Tuning an antibody against a four-helix bundle

The target is a four-helix bundle protein from Flavobacteriaceae, and the sequence used here may be just one domain of it. The site of interest covers two helical stretches and the short loop that joins them.

The target sequence: MLTSGQIAQLNLWIEDTYGSPERLIQRLNELIYMLHYLEEEVFTQHEIQGAVETLKGLGRVLNWCGTEL

The binder is an antibody Fv, which starts as: VH: EVKLVESGGGLVAPGGSLKLSCAASGFTLSNSIMSWVRQTPEKRLEWVAYIIVGVNLTYYPDTVKGRFTISRDNAKNTLYLQMSSLKSEDTAIYYCIRLTGSARYWGQGTTLTVSS VL: DVLMTQTPLSLPVSLGDQASISCRSSQTLVSSFGFTFLEWYLQKPGQSPKLLIYRVSNRASGVPDRFSGSGSGTDFTLKISRVEAEDLGVYYCFQNQPYTWTFGGGTKLEIK

Here is the predicted structure of the unmutated complex.
Amino acid sequence: MLTSGQIAQLNLWIEDTYGSPERLIQRLNELIYMLHYLEEEVFTQHEIQGAVETLKGLGRVLNWCGTEL
Amino acid sequence: EVKLVESGGGLVAPGGSLKLSCAASGFTLSNSIMSWVRQTPEKRLEWVAYIIVGVNLTYYPDTVKGRFTISRDNAKNTLYLQMSSLKSEDTAIYYCIRLTGSARYWGQGTTLTVSS
Amino acid sequence: DVLMTQTPLSLPVSLGDQASISCRSSQTLVSSFGFTFLEWYLQKPGQSPKLLIYRVSNRASGVPDRFSGSGSGTDFTLKISRVEAEDLGVYYCFQNQPYTWTFGGGTKLEIK
């Protein structure tokens, strides 16, 4: 469970670094896009899929929570 | 071994609708960026949609936004482009494309003609 | 939208000549992660376009080393060191940054 202090720090970090939760979601989607363009000989599709699912999960949580602000 | 075969093109009146299909083989759609690109009679290439299949994120240029929808059926390993409110400027050869880090796979294209 | 301006529109050459094609973008193509999403394609008559160069300077598999790409930021160049008959066709530059993708207008490489 996130504390009130952790929530306040997340809001400040999002605002200072990205300007809004929507901008952070856009950044996460850019990371997902770029993971499809990693050098093929270094990473397998399975390894990339694991990273994509983690970023997708974070983006879903941010989209759900950001609608109240 | 990767193969993309487009179908569903034809002649349509302005304002009409048409759905294009792209049958994929040699890979599974679920881990791909897939796209539709068209080539006009003047030989200009124009991107019209892409999808990041695994996360179902879709993107369109303003010229087709709201009129075209990219989608897929993973069980059939098939990509679609649903087009509506068609205009004469939509007349083109439509290519299905798979994009990877160092490779681009293009189908043979299917032709849409929008004419009165 | 990112505009891609390609010059020349037509490039007549003799076989064996060096050819140079320019592509300029209206804004930087360098992503926030340092990748530059600029590609070059060749379309021969009756065929689909084929990838020549990705990320500015990397040759796609099977592309001869007489093709080279260079540039940075907004200015990019494709060079062919010695034009062969199989190189004739229309060349396109392409930017594929996240969200929107844009092709250049094309350059027809043809025999004088």
């Amino acid at each position: 469970m996130l504390t009130s202090g952790q929530i306040a720090q997340l809001n400040l970090w999002i605002e200072d670094t990205y300007g809004s939760p929507e901008r952070l979601i856009q950044r996460l989607n850019e990371l997902i896009y770029m993971l499809h363009y990693l050098e093929e000989e270094v990473f397998t599709q399975h390894e990339i899929q694991g990273a994509v699912e983690t970023l997708k999960g974070l983006g879903r949580v941010l989209n759900w929570c950001g609608t109240e602000l | 071994e990767v193969k993309l075969v487009e179908s569903g093109g034809g002649l349509v009146a302005p304002g009409g609708s048409l759905k294009l299909s792209c049958a994929a083989s040699g890979f599974t759609l679920s881990n791909s960026i897939m796209s539709w690109v068209r080539q006009t009679p003047e030989k200009r290439l124009e991107w019209v949609a892409y999808i990041i299949v695994g996360v179902n994120l879709t993107y369109y240029p303003d010229t087709v936004k709201g009129r075209f929808t990219i989608s897929r059926d993973n069980a059939k390993n098939t990509l679609y482009l649903q087009m509506s409110s068609l205009k004469s400027e939509d007349t083109a050869i439509y290519y299905c494309i798979r994009l990877t880090g160092s490779a681009r796979y293009w189908g043979q294209g299917t032709t849409l003609t929008v004419s009165s | 939208d990112v505009l891609m301006t390609q010059t020349p529109l037509s490039l007549p050459v003799s076989l064996g000549d060096q050819a140079s094609i320019s592509c300029r973008s209206s804004q930087t193509l360098v992503s926030s992660f340092g990748f530059t999403f600029l590609e070059w394609y060749l379309q021969k008559p009756g065929q689909s376009p084929k990838l020549l160069i990705y990320r500015v300077s990397n040759r796609a598999s099977g592309v001869p080393d007489r093709f080279s790409g260079s540039g940075s930021g907004t200015d990019f160049t494709l060079k062919i060191s010695r034009v062969e008959a199989e190189d004739l066709g229309v060349y396109y530059c392409f930017q594929n940054q996240p969200y929107t993708w844009t092709f250049g207008g094309g350059t027809k490489l043809e025999i004088k």

Every structure and every verdict on binding below comes from computation, with no laboratory measurement behind it. Antibody residues carry H: for the heavy chain or L: for the light chain and are numbered sequentially along each, while target residues have no prefix. Each variant is made from the running best and compared with it. At first that is the starting design, which cannot be placed on the target with confidence.

What happens when H:I33S, H:I52M and H:S102N change all three heavy-chain CDRs at once? The variant is a poorer predicted binder. Two branched hydrophobic side chains give way to a small serine and a flexible methionine, while a serine in CDR-H3 grows into an amide. Neither design has a reliable pose, so contacts cannot explain the result, and the starting design stays.

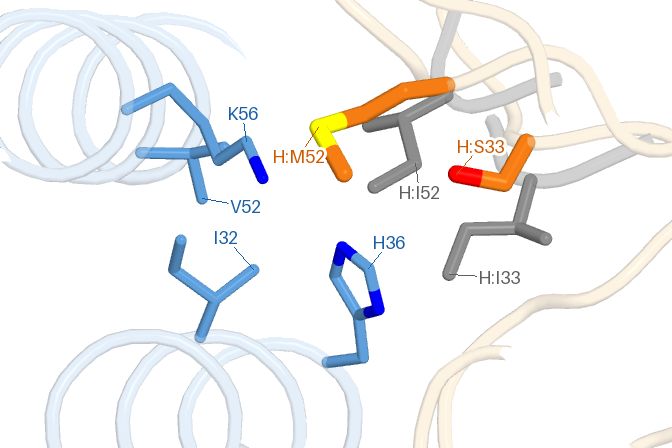
H:I33S and H:I52M near target Ile32, His36, Val52 and Lys56, with the old binder laid onto the new pose, old side chains in gray, new ones in orange and target residues in blue. Throughout, dashed lines are the polar contacts of just the one model drawn; the description keeps to bonds found in a majority of the models.

What does L:P98M do in CDR-L3? Predicted affinity is higher. The complex now has a credible pose, with L:Met98 resting against Asn29, Glu30 and Tyr33. Methionine offers a long, pliable nonpolar side chain, and removing proline also frees the backbone, so either change could contribute. This variant becomes the running best.

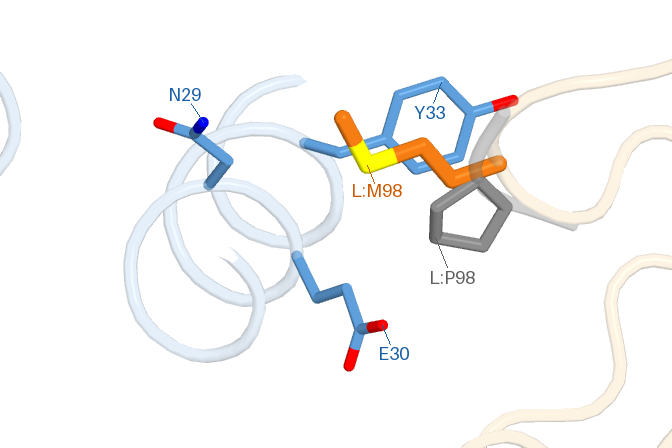
L:P98M with target Asn29, Glu30 and Tyr33.

How does L:Y99L fare, one position along? It is predicted to weaken binding greatly. L:Tyr99 lies against Glu30, and with leucine the antibody no longer has a dependable placement. Leucine has neither the broad ring nor the hydroxyl, which probably makes it a poor partner for an acidic side chain. The tyrosine stays.

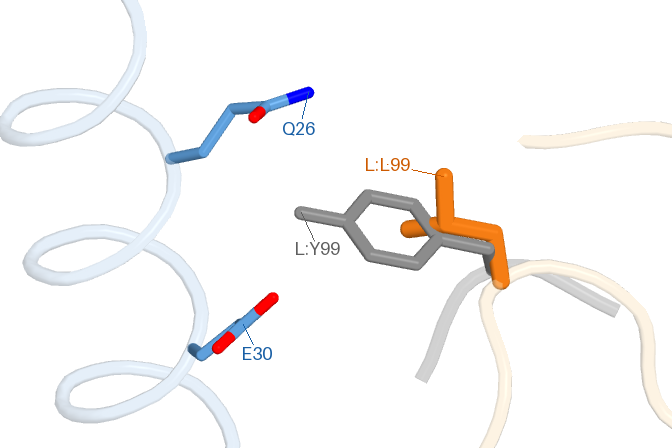
L:Y99L laid onto the earlier design's pose, beside target Gln26 and Glu30.

What about L:N96P, in the same loop? This is a poorer predicted binder. L:Asn96 hydrogen-bonds to Tyr33 through its backbone and to Tyr37 through its side chain. Proline keeps the first bond but only leans on Tyr37. Elsewhere, L:Glu39 gains a hydrogen bond to Tyr37 and the backbone of H:Asn31 gains one to His36, while H:Ile33 leaves Tyr37, H:Val55 leaves Ile32 and H:Thr100 loses its bond to Glu40. The gains apparently fail to cover the losses, and the edit is dropped.

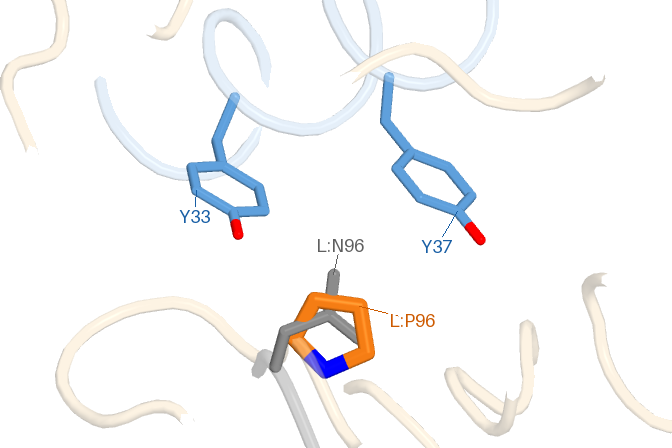
L:N96P with target Tyr33 and Tyr37.

What comes of exchanging one hydrophobic residue for another with L:M98L? Predicted affinity is lower. Methionine's contacts with Asn29, Glu30 and Tyr33 give way to an uncertain pose. Hydrophobicity alone seems insufficient here, and a slender, unbranched chain may follow the helix surface better than either leucine or proline. L:Met98 is retained.

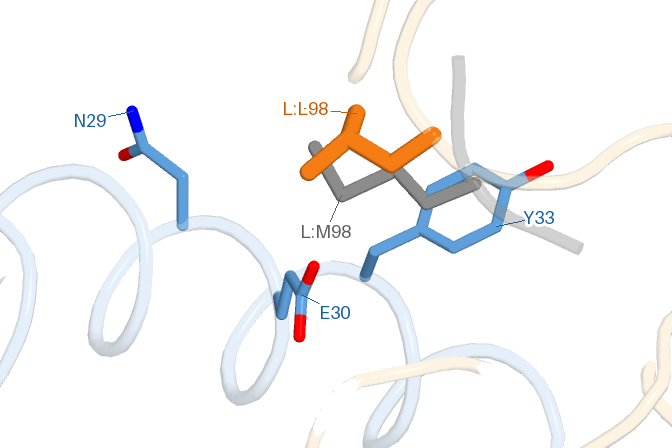
L:M98L with target Asn29, Glu30 and Tyr33.

How does a positive charge in CDR-H1, through H:N31K, affect the design? It makes a much poorer predicted binder. H:Asn31 sits against Gln49, whereas the lysine variant cannot be positioned reliably. A long, charged side chain may be hard to accommodate against this part of the helix, though there are no new contacts to confirm that. The running best is unchanged.

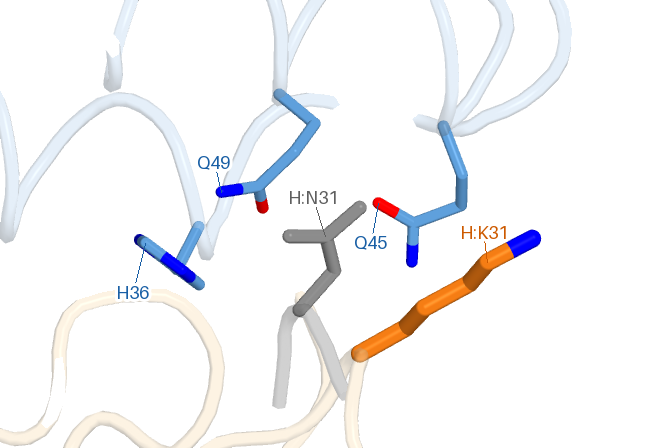
H:N31K with target His36, Gln45 and Gln49.

What follows from H:G101L in CDR-H3? Predicted affinity is far lower. The backbone of H:Gly101 hydrogen-bonds to Glu40, and with leucine no trustworthy pose remains. Glycine lets a backbone approach closely and bend in ways other residues resist, so a bulky side chain plausibly interferes. The glycine stays.

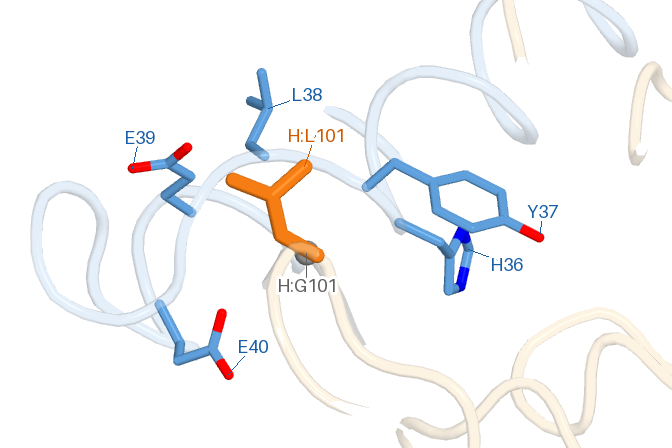
H:G101L laid onto the earlier design's pose, beside target His36 through Glu40.

Back in CDR-L3, what is the effect of L:N96G? It is predicted to weaken binding. Glycine removes the amide that bonds to Tyr37, and the pose becomes doubtful. It may also loosen the stretch of backbone that bonds to Tyr33. The edit is not kept.

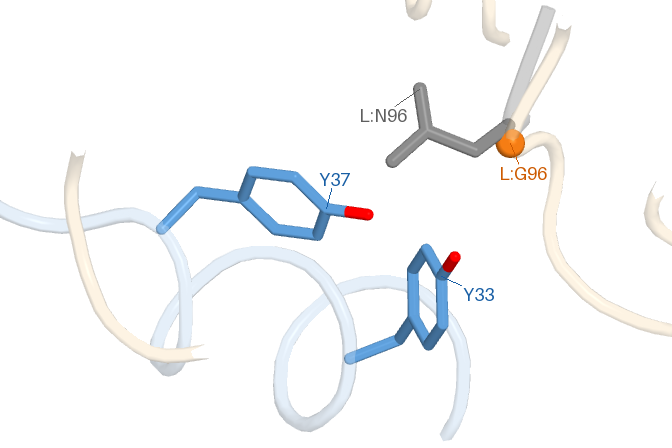
L:N96G with target Tyr33 and Tyr37.

And L:N96L at the same position? The variant is a far poorer predicted binder, again without a settled pose. Leucine is roughly the shape of asparagine, but its side chain cannot hydrogen-bond to Tyr37. Proline and glycine share that limitation, which suggests that the polar amide is what this position needs. L:Asn96 remains.

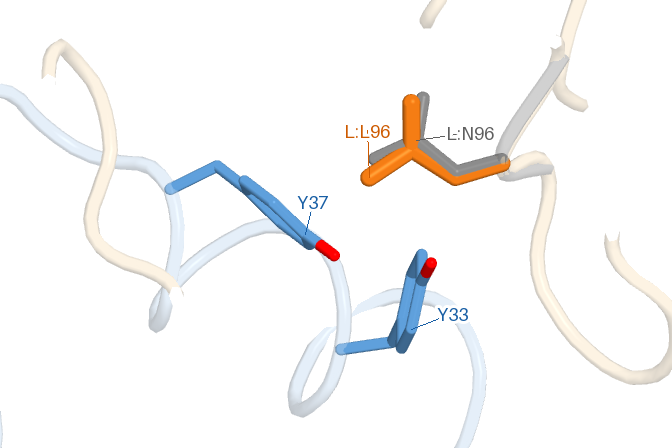
L:N96L laid onto the earlier design's pose, beside target Tyr33 and Tyr37.

What do H:G54E and H:V55L in CDR-H2 do together with H:T100R in CDR-H3? They are predicted to strengthen binding. Where glycine only grazed Lys56, H:Glu54 forms a salt bridge and a backbone hydrogen bond with it, bonds to Gln49 and lies against Val52, although it also comes close to the like-charged Glu53. H:Leu55 keeps valine's contacts with Ile32 and Lys56 and extends to Asn29. H:Arg100 replaces threonine's hydrogen bond to Glu40 with packing and a salt bridge.

The light chain also picks up contacts with Gln26, Arg27 and Leu38, while H:Gly101 and H:Ser102 lose their bonds to Glu40 and H:Asn31 comes away from Gln49. Pairing opposite charges is a plausible source of the gain, but no single edit can be credited. All three enter the running best.

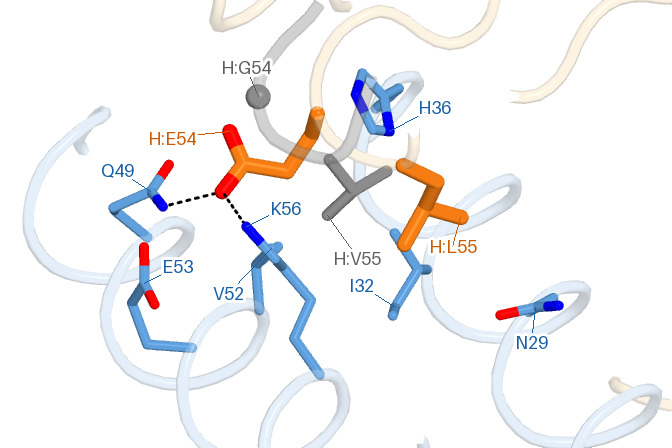
H:G54E and H:V55L with target residues including Asn29, Ile32, Gln49, Val52, Glu53 and Lys56.

How does the combination of H:N31S, H:I33T and H:R100Y compare? Predicted affinity is much lower. H:Asn31, which by now hydrogen-bonds to Gln45, becomes a serine with no lasting contact. H:Ile33 nestles against Tyr33, His36 and Tyr37, but threonine merely brushes His36. H:Tyr100 bonds to Glu40 and touches Gln45, yet cannot form arginine's salt bridge. CDR-H2 also loses some contact with Lys56. Reduced nonpolar packing and the missing charge pair may both matter, though their effects cannot be separated. None of the edits is kept.

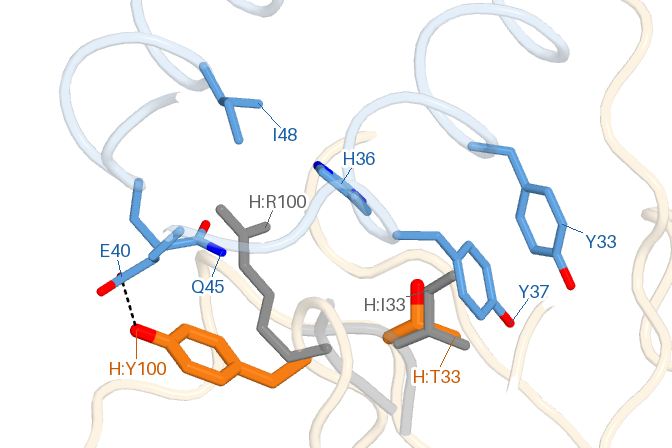
H:R100Y and H:I33T with target Tyr33, His36, Tyr37, Glu40, Gln45 and Ile48.

What does H:R104N change in CDR-H3? The result is a poorer predicted binder. H:Arg104 lies against Tyr37, while asparagine makes no consistent contact with the target. H:Ile33 loses Tyr37 too, and the backbone bond from H:Gly101 shifts from His36 to Tyr37. Arginine's long chain and flat, charged tip suit an aromatic ring, and asparagine is probably too short to substitute. The arginine stays.

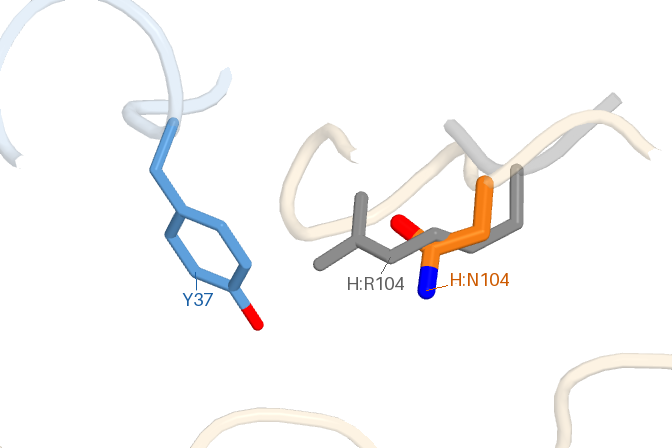
H:R104N with target Tyr37.

Returning to CDR-H1, what happens with H:N31L? It is predicted to strengthen binding greatly. Asparagine's hydrogen bond to Gln45 is exchanged for leucine packing across Gln45, Ile48, Gln49 and Val52, while H:Glu54 gives up its packing against Lys56. The residues around the leucine line one face of a helix, and covering the nonpolar Ile48 and Val52 is likely worth more than a hydrogen bond that water could also supply. That reading fits the earlier results with charged lysine and, less directly, small serine. This is the new running best.

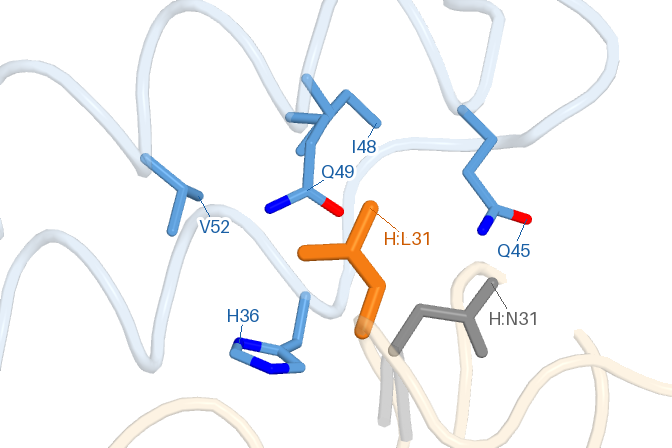
H:N31L with target His36, Gln45, Ile48, Gln49 and Val52.

What is the effect of H:L99M in CDR-H3? Predicted affinity is about the same. Leucine and methionine both rest against Tyr37, so this contact seems to accept either shape of medium-sized nonpolar side chain. The running best keeps its leucine.

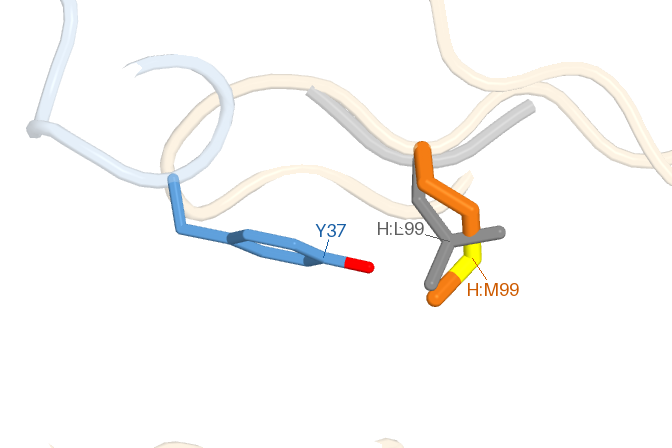
H:L99M with target Tyr37.

How does the design respond to H:G101S? It becomes a much poorer predicted binder. Serine preserves glycine's backbone-to-backbone hydrogen bond with His36, adds bonds to the backbone of Leu38 and Glu40, and touches Glu40. Those local contacts do not explain the decline. Farther away, however, H:Leu31 loses Val52 and L:Tyr54 loses its packing against Glu39. Together with the leucine result at this position, that suggests even a small side chain disturbs how the antibody sits. H:Gly101 is retained.

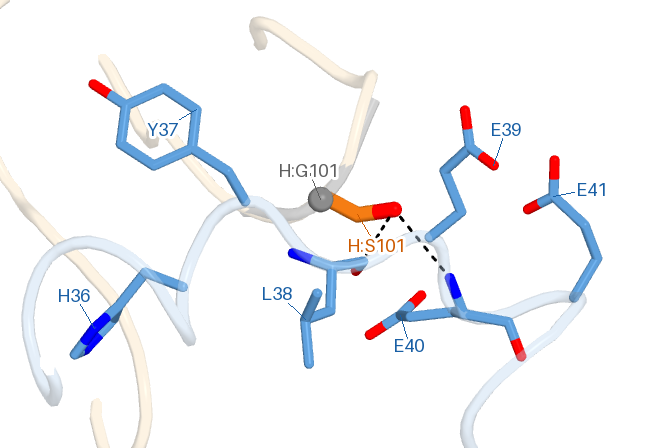
H:G101S with target His36 through Glu41.

What does reversing a charge with H:E54R do? It is predicted to weaken binding. H:Glu54 pairs with Lys56 while sitting near Glu53, and arginine inverts the arrangement, pairing with Glu53 while sitting near the like-charged Lys56. The backbone bond to Lys56 survives, but the contacts with Gln49 and Val52 disappear, and H:Leu31 also loses Val52. Since either charge finds a partner, those surrounding contacts may be what favors glutamate, which stays.

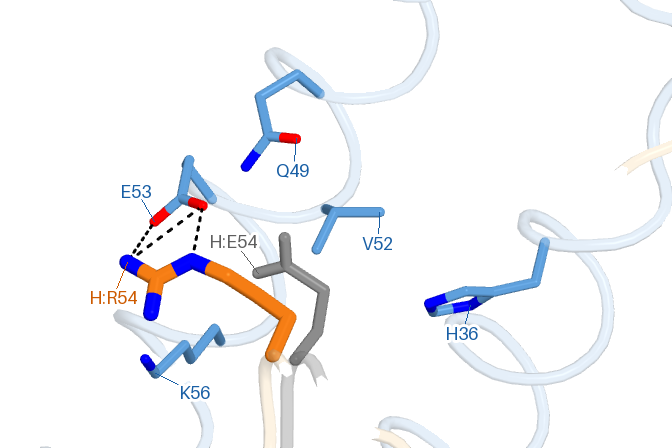
H:E54R with target His36, Gln49, Val52, Glu53 and Lys56.

What about H:R100S in CDR-H3? Predicted affinity is lower. H:Arg100 lies along Glu40, forms a salt bridge with it and hydrogen-bonds to the backbone of Leu38. Serine makes only glancing contact with His36, Glu40 and Gln45. This single edit supports the idea that reach and positive charge matter beside the acidic loop, and the arginine is kept.

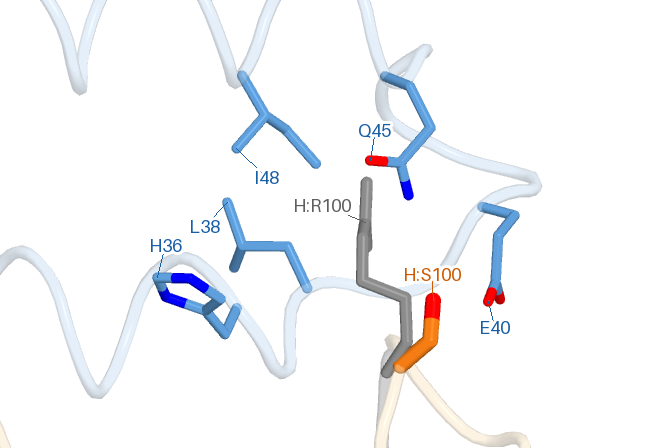
H:R100S with target His36, Leu38, Glu40, Gln45 and Ile48.

The best design overall carries L:P98M, H:G54E, H:V55L, H:T100R and H:N31L. It is a far better predicted binder than the starting design, and its interface is modelled with confidence.

Its sequence: VH: EVKLVESGGGLVAPGGSLKLSCAASGFTLSLSIMSWVRQTPEKRLEWVAYIIVELNLTYYPDTVKGRFTISRDNAKNTLYLQMSSLKSEDTAIYYCIRLRGSARYWGQGTTLTVSS VL: DVLMTQTPLSLPVSLGDQASISCRSSQTLVSSFGFTFLEWYLQKPGQSPKLLIYRVSNRASGVPDRFSGSGSGTDFTLKISRVEAEDLGVYYCFQNQMYTWTFGGGTKLEIK

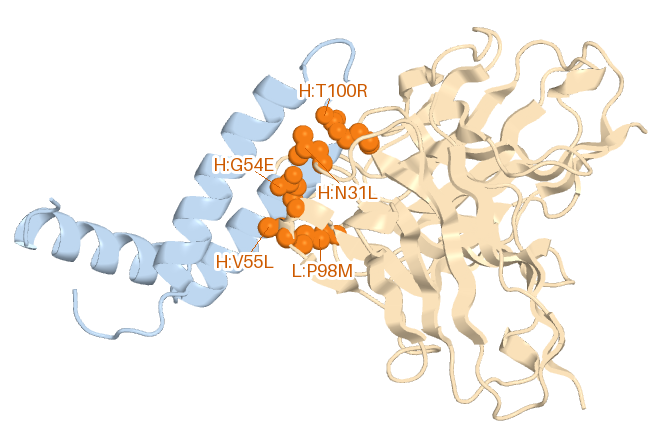
The whole final complex, with the target in pale blue, the binder in pale orange and side chains that differ from the start as orange spheres.

The predictions favor a binder that surrounds target Tyr33 and Tyr37 with nonpolar surface and well-placed hydrogen bonds. H:Ile33, H:Leu99 and the long H:Arg104 supply packing, helped by H:Tyr50, H:Ile52 and L:Phe37, while L:Asn96 supplies a polar amide. Toward Asn29 and Glu30, they favor flexible L:Met98 and aromatic L:Tyr99. On the other helix, they favor hydrophobic H:Leu31 over Ile48 and Val52, with acidic H:Glu54 reaching Gln49 and Lys56. The acidic loop is met by positive charge, with H:Arg100 at Glu40 and L:Arg55 at Glu39.

The same predictions argue against adding a side chain at H:Gly101, shortening H:Arg100 or H:Arg104, removing the amide of L:Asn96, or putting a positive charge in place of H:Leu31 or H:Glu54. Leucine is favored where it covers the patch around Ile48 and Val52, but disfavored at every CDR-L3 position tried. Extra hydrogen bonds appear worth having only if the packing across the rest of the site survives.